# Mutations in a nanobody modelled against CsgH

The target is CsgH, a curli-like amyloid fiber formation chaperone from Oxalobacteraceae.

Target sequence, possibly one domain of the protein: MMAADANLQVWLDTQANMGQTLLVPYVKTVTDRQINFRLDVIQRGSGGTSRISQQGLVKAMAKAPTSLGRVALGVQGNSECSIELELKENGAELGVYHFDCPR

Starting nanobody, numbered sequentially along the chain: QVQLQESGGGLVQAGGSLRLSCAASGTTFRPPLMGWYRQAPGKEREFVATINKLGFERYADSVKGRFTISRDNAKNTVYLQMNSLKPEDTAVYYCAVIRSGRGVFSGNPDYWGQGTQVTVSS

The two are predicted to dock like this:
Amino acid sequence: MMAADANLQVWLDTQANMGQTLLVPYVKTVTDRQINFRLDVIQRGSGGTSRISQQGLVKAMAKAPTSLGRVALGVQGNSECSIELELKENGAELGVYHFDCPR
Amino acid sequence: QVQLQESGGGLVQAGGSLRLSCAASGTTFRPPLMGWYRQAPGKEREFVATINKLGFERYADSVKGRFTISRDNAKNTVYLQMNSLKPEDTAVYYCAVIRSGRGVFSGNPDYWGQGTQVTVSS
Repeated sequence: MMAADANLQVWLDTQANMGQTLLVPYVKTVTDRQINFRLDVIQRGSGGTSRISQQGLVKAMAKAPTSLGRVALGVQGNSECSIELELKENGAELGVYHFDCPR
Repeated sequence: QVQLQESGGGLVQAGGSLRLSCAASGTTFRPPLMGWYRQAPGKEREFVATINKLGFERYADSVKGRFTISRDNAKNTVYLQMNSLKPEDTAVYYCAVIRSGRGVFSGNPDYWGQGTQVTVSS
């Protein structure tokens, strides 16, 4: 079995829209695969900590970008934020990816 | 640019403990994910532990229950408390900053320290 990161490209697409930021993670694989994902967005500010979680199963066609859910994030000044994406295939861990939140 | 300085390595007998420290400095600051990796002779660097700026920890299975990562955000310093050390923990330990989009397990962080040797004798 090849190392999980060696066969995956993972990135985060962001778009600002009217006081919100839309976060859409993508994966591109070398071969056709079915991938379970979990996306966690955690924000901490003066009002406390919040967590947004999405999960699902996608069929990633070889060499084609496949979206892994989406999250709309409200603009918060002075808040701290982290984004984690966990990918699995048939129960086996493919990788955990960390993204900076857009500012 | 981030500069990383490790300290705390050394020689210890099996079953002993060491605490590693890593101070981070640079012009763009508050790295979201910091961690430790290690490289034994003749092997590739491997993930040991990470901690994000919110304090959430992740560990390699081989060190769970024995190692504890912690972070002082005011000092931009990460620590690795290593207990119940075994000879197989012998390695150069590297502090790292993991930037956006990198896989945590790949052993390919964006910034590395110089490394500190940990040697566990039997």

All structures here are computer models, and every effect on binding is predicted from them, not measured.

Trial 1. With p.Arg102Lys + p.Gly103Ala in CDR3, the modelled interface is about as good as that of the starting design, which remains the reference. Binder Lys102, like the arginine before it, only grazes target Val96, Tyr97 and His98. Binder Gly103 lies at the fringe of target Val96 and Tyr97, and alanine's methyl group now rests against Tyr97. Together, a conservative swap and a small nonpolar contact make no evident difference.

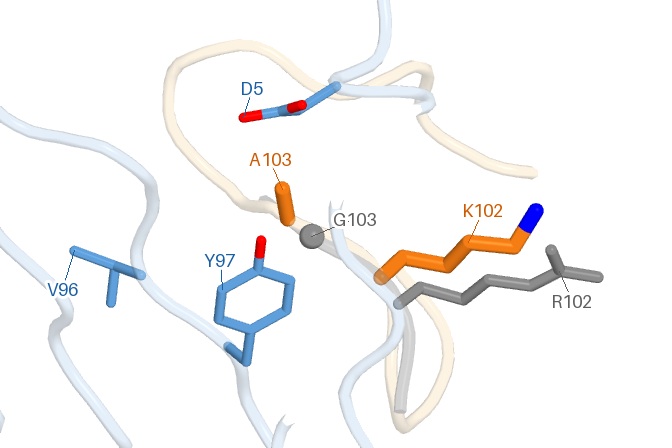
The site of p.Arg102Lys + p.Gly103Ala near target Asp5, Val96 and Tyr97, with old side chains in gray, new ones in orange and target residues in blue. Each close-up shows one of several predicted models, with close polar atoms joined by dashes; the discussion ignores those that don't recur across predictions.

Trial 2. The calculation is indifferent to p.Gly103Arg, and the reference stays. Where glycine makes only glancing contact, the binder's arginine forms a salt bridge with target Asp5, hydrogen-bonds to the backbone of Leu94 and lies against Gly95 and Tyr97. More contacts need not mean a better design: the cost of ordering a long, flexible side chain and stripping water from its charge may cancel the gain.

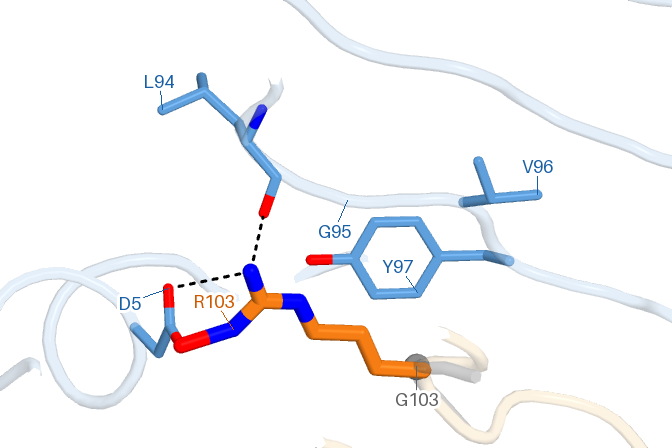
Binder mutation p.Gly103Arg with target Asp5, Leu94, Gly95, Val96 and Tyr97.

Trial 3. With p.Gly101Glu in CDR3, the modelled interface deteriorates, and the mutation is dropped. In the reference, binder Gly101 forms a main-chain hydrogen bond with the main chain of target His98. The variant cannot be placed reliably, so its contacts are unknown. A plausible inference is that such a close approach leaves little room for a side chain, and a negative charge near target Asp100 may add to the difficulty.

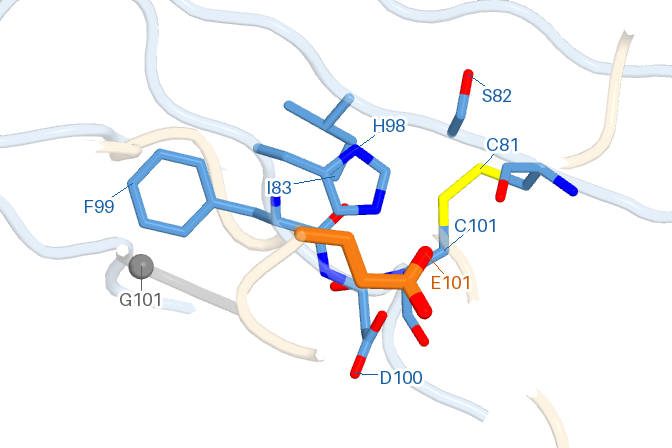
Binder mutation p.Gly101Glu, laid onto the reference pose, with target Cys81 to Ile83 and His98 to Cys101.

Trial 4. The CDR3 mutation p.Phe105Leu improves the modelled interface and becomes part of the reference. Binder Phe105 sits against target Glu93 and Val96, and leucine keeps those contacts while also reaching Ala3. The position remains hydrophobic but trades a flat ring for a smaller, branched side chain, which probably fits this patch more closely.

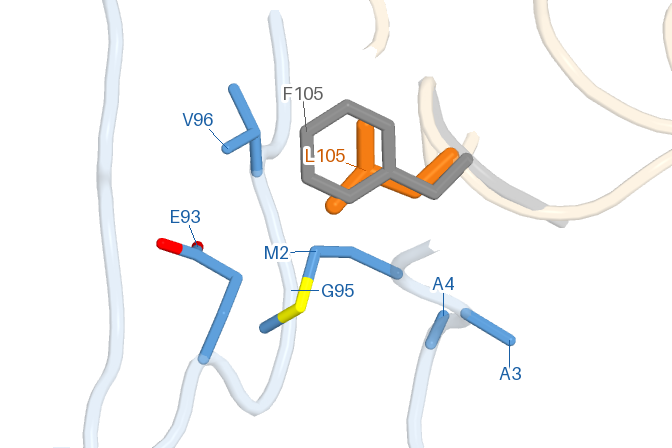
Binder mutation p.Phe105Leu with target Met2, Ala3, Ala4, Glu93, Gly95 and Val96.

Trial 5. In CDR2, p.Phe56Arg leaves the modelled interface about level, so it is not kept. In the current reference, binder Phe56 leans on target Glu84. Arginine preserves that contact and adds salt bridges to Asp40 and Glu84. A positive charge looks well matched to these acids, but salt bridges on a protein surface compete with water and may yield little net benefit.

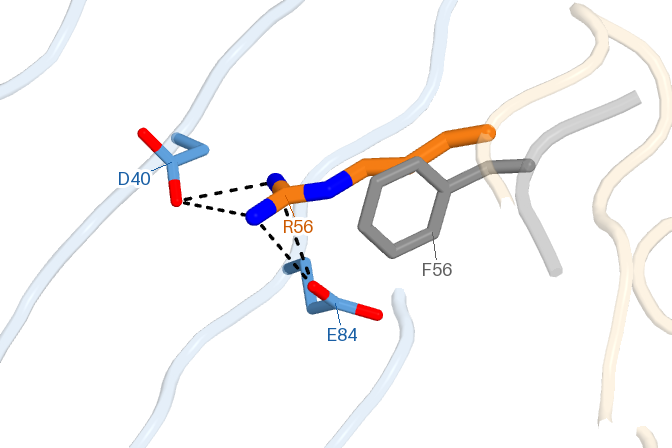
Binder mutation p.Phe56Arg with target Asp40 and Glu84.

Trial 6. The calculation strongly disfavors p.Arg58Gly, also in CDR2, and the reference stands. Binder Arg58 forms salt bridges with target Glu84 and Glu86 while lying against Val96, so it serves both an acidic patch and a nonpolar one. Glycine has no side chain to do either job and may also loosen the binder's backbone. No dependable pose emerges, which suggests that this side chain helps anchor the complex.

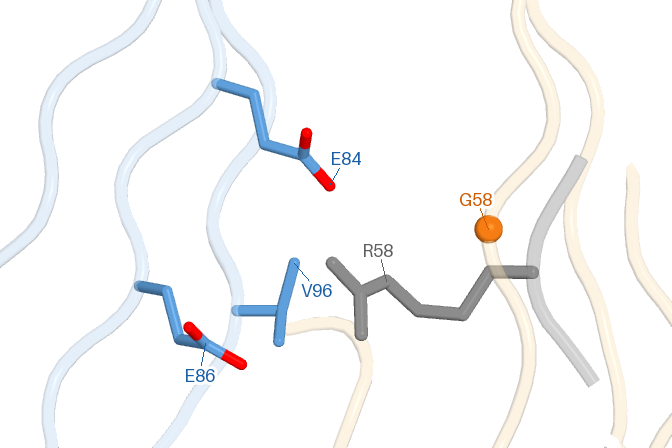
Binder mutation p.Arg58Gly with target Glu84, Glu86 and Val96.

Trial 7. The pair p.Leu54Tyr + p.Ser100Leu is disfavored and set aside. Binder Leu54, in CDR2, nestles among target Ile42, Arg44, Glu80, Cys81 and Ser82, and its backbone hydrogen-bonds to Arg44. Binder Ser100, in CDR3, touches target Phe99 and Asp100 and hydrogen-bonds to the backbone of the latter. Both replacements are bulkier, and leucine lacks serine's hydroxyl. The variant's placement is uncertain, and either mutation or both could be responsible.

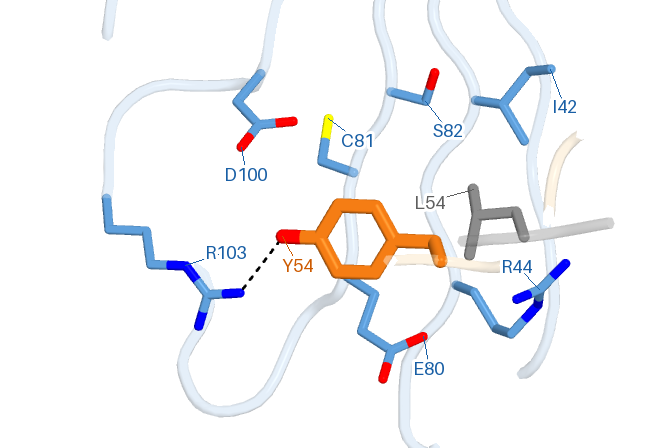
The p.Leu54Tyr site of the binder with target Ile42, Arg44, Glu80, Cys81, Ser82, Asp100 and Arg103.

Trial 8. The modelled interface deteriorates with p.Val104Ala in CDR3, so valine is retained. Binder Val104 meets target Val96 through both a main-chain hydrogen bond and side-chain packing. Alanine could in principle keep the hydrogen bond, yet the variant has no trustworthy pose. Valine's branched side chain probably matters, both by covering nonpolar surface and by favoring the extended backbone shape that pairs with a strand.

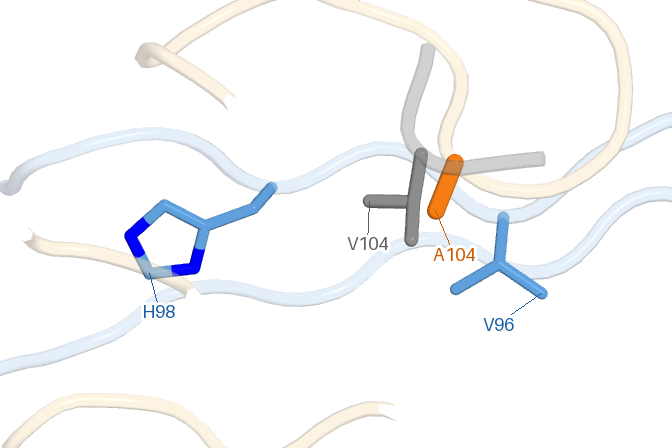
Binder mutation p.Val104Ala with target Val96 and His98.

Trial 9. The mutation p.Arg58Tyr is neither favored nor disfavored, and arginine stays in the reference. The salt bridges to target Glu84 and Glu86 give way to hydrogen bonds from the binder's tyrosine to Glu86 and Glu93, while contact with Val96 persists. A positive charge therefore seems dispensable here, provided the side chain is large enough to cover Val96 and offer a hydrogen-bond donor to the nearby acids.

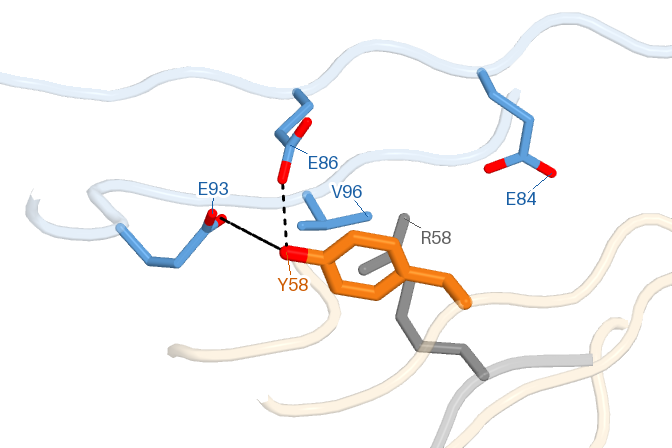
Binder mutation p.Arg58Tyr with target Glu84, Glu86, Glu93 and Val96.

Trial 10. With p.Arg58Ser, the modelled interface deteriorates, and the reference is unchanged. The model finds no convincing arrangement to replace the one in which binder Arg58 engages target Glu84, Glu86 and Val96. Serine has a hydroxyl, as tyrosine does, but holds it close to the backbone. Taken with the glycine and tyrosine variants, this points to reach and bulk as the likely requirements at binder position 58.

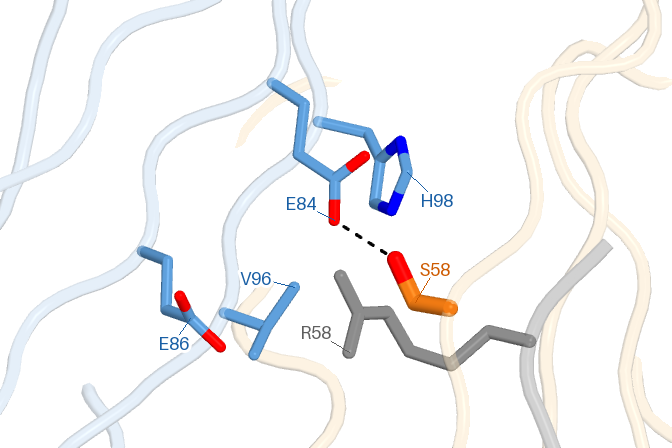
Binder mutation p.Arg58Ser with target Glu84, Glu86, Val96 and His98.

Trial 11. On its own, p.Ser100Phe is disfavored by the calculation and is not carried forward. Binder Ser100 fits against target Phe99 and Asp100, hydrogen-bonding to the Asp100 backbone, whereas the phenylalanine variant cannot be positioned with confidence. An aromatic neighbor on the target is evidently no guarantee that a ring will fit. The site seems to prefer something small and polar, which agrees with the leucine result in trial 7.

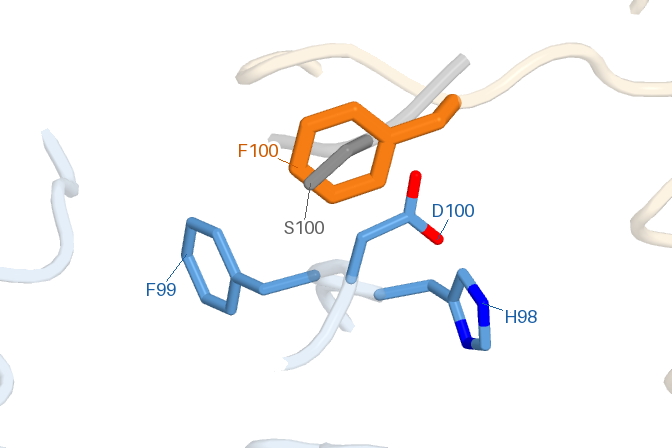
Binder mutation p.Ser100Phe with target His98, Phe99 and Asp100.

Trial 12. The CDR1 mutation p.Arg30Phe makes no appreciable difference to the calculation, and the reference stays. Binder Arg30 forms a salt bridge with target Glu80, while phenylalanine finds no lasting contact. Elsewhere, binder Phe56 loses its contact with target Glu84. Since these losses are tolerated, neither interaction is likely to contribute much.

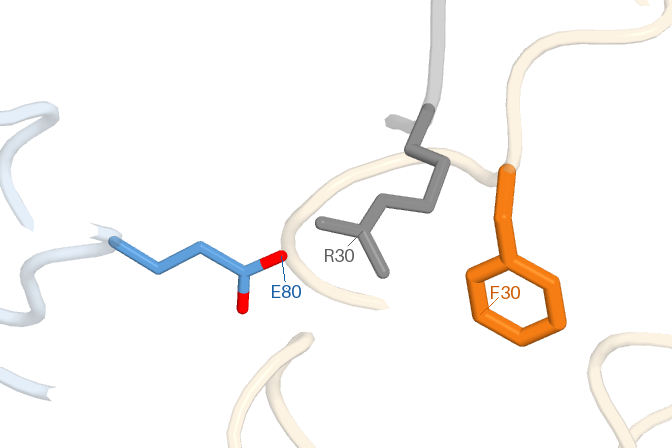
Binder mutation p.Arg30Phe with target Glu80.

Trial 13. Combining p.Gly101Ala + p.Ser106Val in CDR3 makes the modelled interface deteriorate, and neither is kept. In the reference, binder Gly101 pairs with the backbone of target His98, and binder Ser106 merely brushes target Ala4. The variant gives no reliable pose. Crowding from even a methyl group at position 101 would be consistent with trial 3, but the valine could also be responsible.

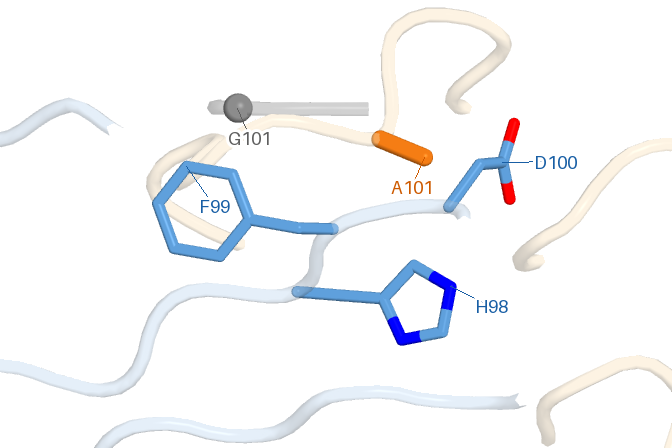
The p.Gly101Ala site of the binder, laid onto the reference pose, with target His98, Phe99 and Asp100.

Trial 14. With p.Gly103Asn, the modelled interface improves greatly, and this design, which also carries Leu105, becomes the reference. In place of glycine's faint contacts, the binder's asparagine hydrogen-bonds to the backbone of target Leu94 and Val96 and packs against Gly95 and Tyr97. Its short amide can both donate and accept hydrogen bonds. That may let it fasten onto the strand in a way alanine cannot, with less flexibility to lose than arginine. The gain comes even though binder Arg30 and Phe56 let go of target Glu80 and Glu84, respectively.

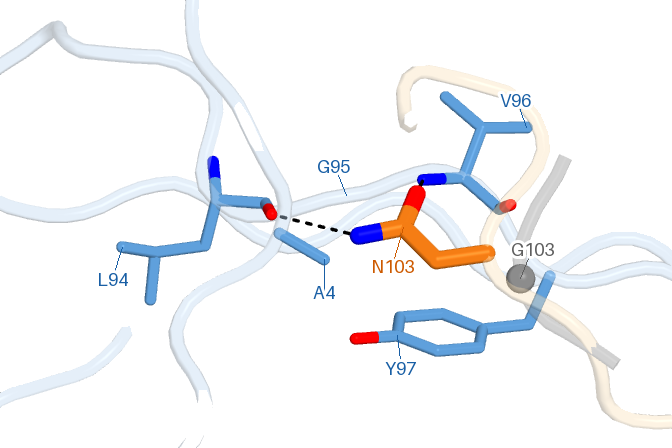
Binder mutation p.Gly103Asn with target Ala4, Leu94, Gly95, Val96 and Tyr97.

Trial 15. The calculation disfavors p.Leu33Phe + p.Leu54Asn, so both leucines remain. In CDR1, binder Leu33 touches target His98, and phenylalanine extends this contact to Phe99. At binder position 54, asparagine keeps the backbone hydrogen bond to target Arg44 and the contact with Glu80, but loses leucine's packing against Arg44, Cys81 and Ser82. That thinner packing is a reasonable explanation, although the larger ring at position 33 may have a cost of its own.

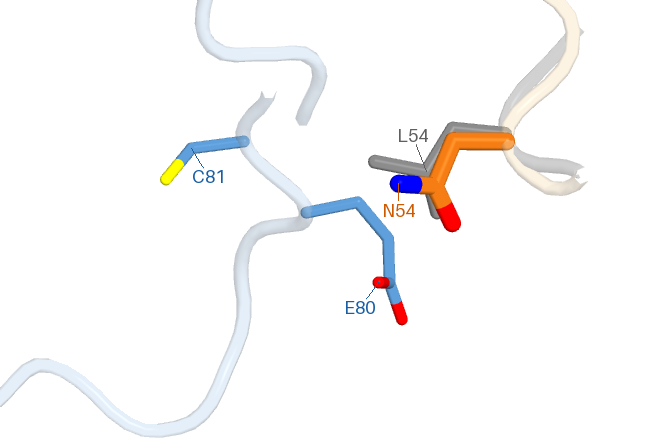
The p.Leu54Asn site with target Glu80 and Cys81, the reference binder being laid onto the variant's pose.

Trial 16. Under p.Pro31Phe + p.Asn103Tyr, the modelled interface deteriorates sharply, and the reference holds. Binder position 31, in CDR1, has no stable target contact with either residue. Binder Tyr103 touches target Val96 and pairs with its backbone, but lacks asparagine's links to Leu94, Gly95 and Tyr97. The whole pose moves: binder Arg102 gains contact with target Tyr97, while binder Leu54 leaves Ser82, Leu105 leaves Gly95, and Val104 loses its main-chain bond to Val96. The ring at 103 may disturb the fit along the strand, though removing the proline could also reshape CDR1.

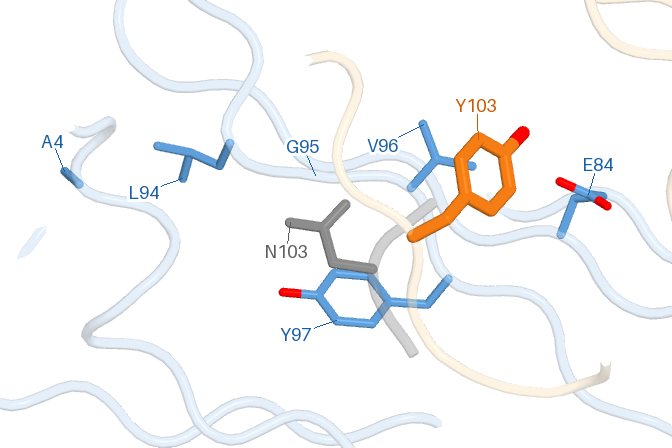
The p.Asn103Tyr site of the binder with target Ala4, Glu84, Leu94, Gly95, Val96 and Tyr97.

Trial 17. The pair p.Phe56Lys + p.Pro109Leu is favored by the calculation, and both enter the reference. Binder Phe56, by now resting on target Ile42, gives way to a lysine that forms salt bridges with Asp40 and Glu84. Binder position 109, in CDR3, has no persistent target contact as proline or leucine. The salt bridges are a tempting explanation, but arginine reached the same acids in an earlier reference without benefit. Leu109 may act indirectly on the loop, so the credit cannot be assigned to either mutation.

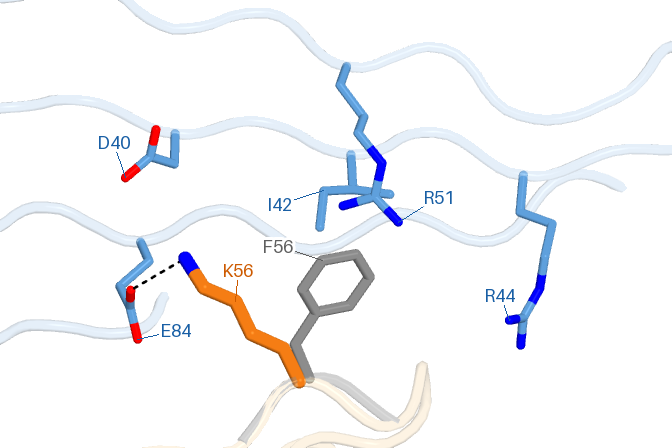
The p.Phe56Lys site of the binder with target Asp40, Ile42, Arg44, Arg51 and Glu84.

The best design overall carries p.Phe56Lys + p.Gly103Asn + p.Phe105Leu + p.Pro109Leu. The calculation strongly favors it over the starting nanobody, although its predicted interface is only moderately confident.

Final sequence: QVQLQESGGGLVQAGGSLRLSCAASGTTFRPPLMGWYRQAPGKEREFVATINKLGKERYADSVKGRFTISRDNAKNTVYLQMNSLKPEDTAVYYCAVIRSGRNVLSGNLDYWGQGTQVTVSS

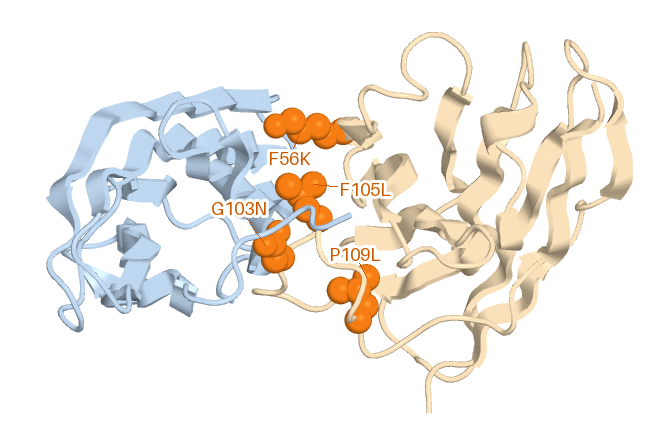
The final complex, with the target in pale blue, the binder in pale orange and side chains that differ from the start as orange spheres.

For this target, the predictions favor a CDR3 that follows the strand from target Glu93 to Asp100 closely. Binder Gly101 and Val104 supply main-chain hydrogen bonds to target His98 and Val96, and both are best left as they are. Around them, the preferred side chains are a small polar serine at binder position 100, an asparagine at 103 to engage the target's backbone, and a leucine at 105. Binder Leu33 adds contact with target His98.

In CDR2, the predictions favor leucine at binder position 54, against target Ile42, Arg44, Cys81 and Ser82, although its replacements were tested only in pairs. Binder Asn52 also hydrogen-bonds to Ser82 but was never varied. Position 58 calls for a large hydrogen-bond donor, arginine or tyrosine, that spans target Val96 and the neighboring glutamates. Lysine at 56 suits target Asp40 and Glu84, with a predicted benefit seen only alongside Leu109.

The calculation argues against shortening binder residues 58 or 104, putting a bulky hydrophobic group at 100 or adding a side chain at 101, and less certainly against tyrosine at 103. Salt bridges alone are a poor guide here, since the clearest predicted gains from single mutations come from neutral side chains that fit along the target strand.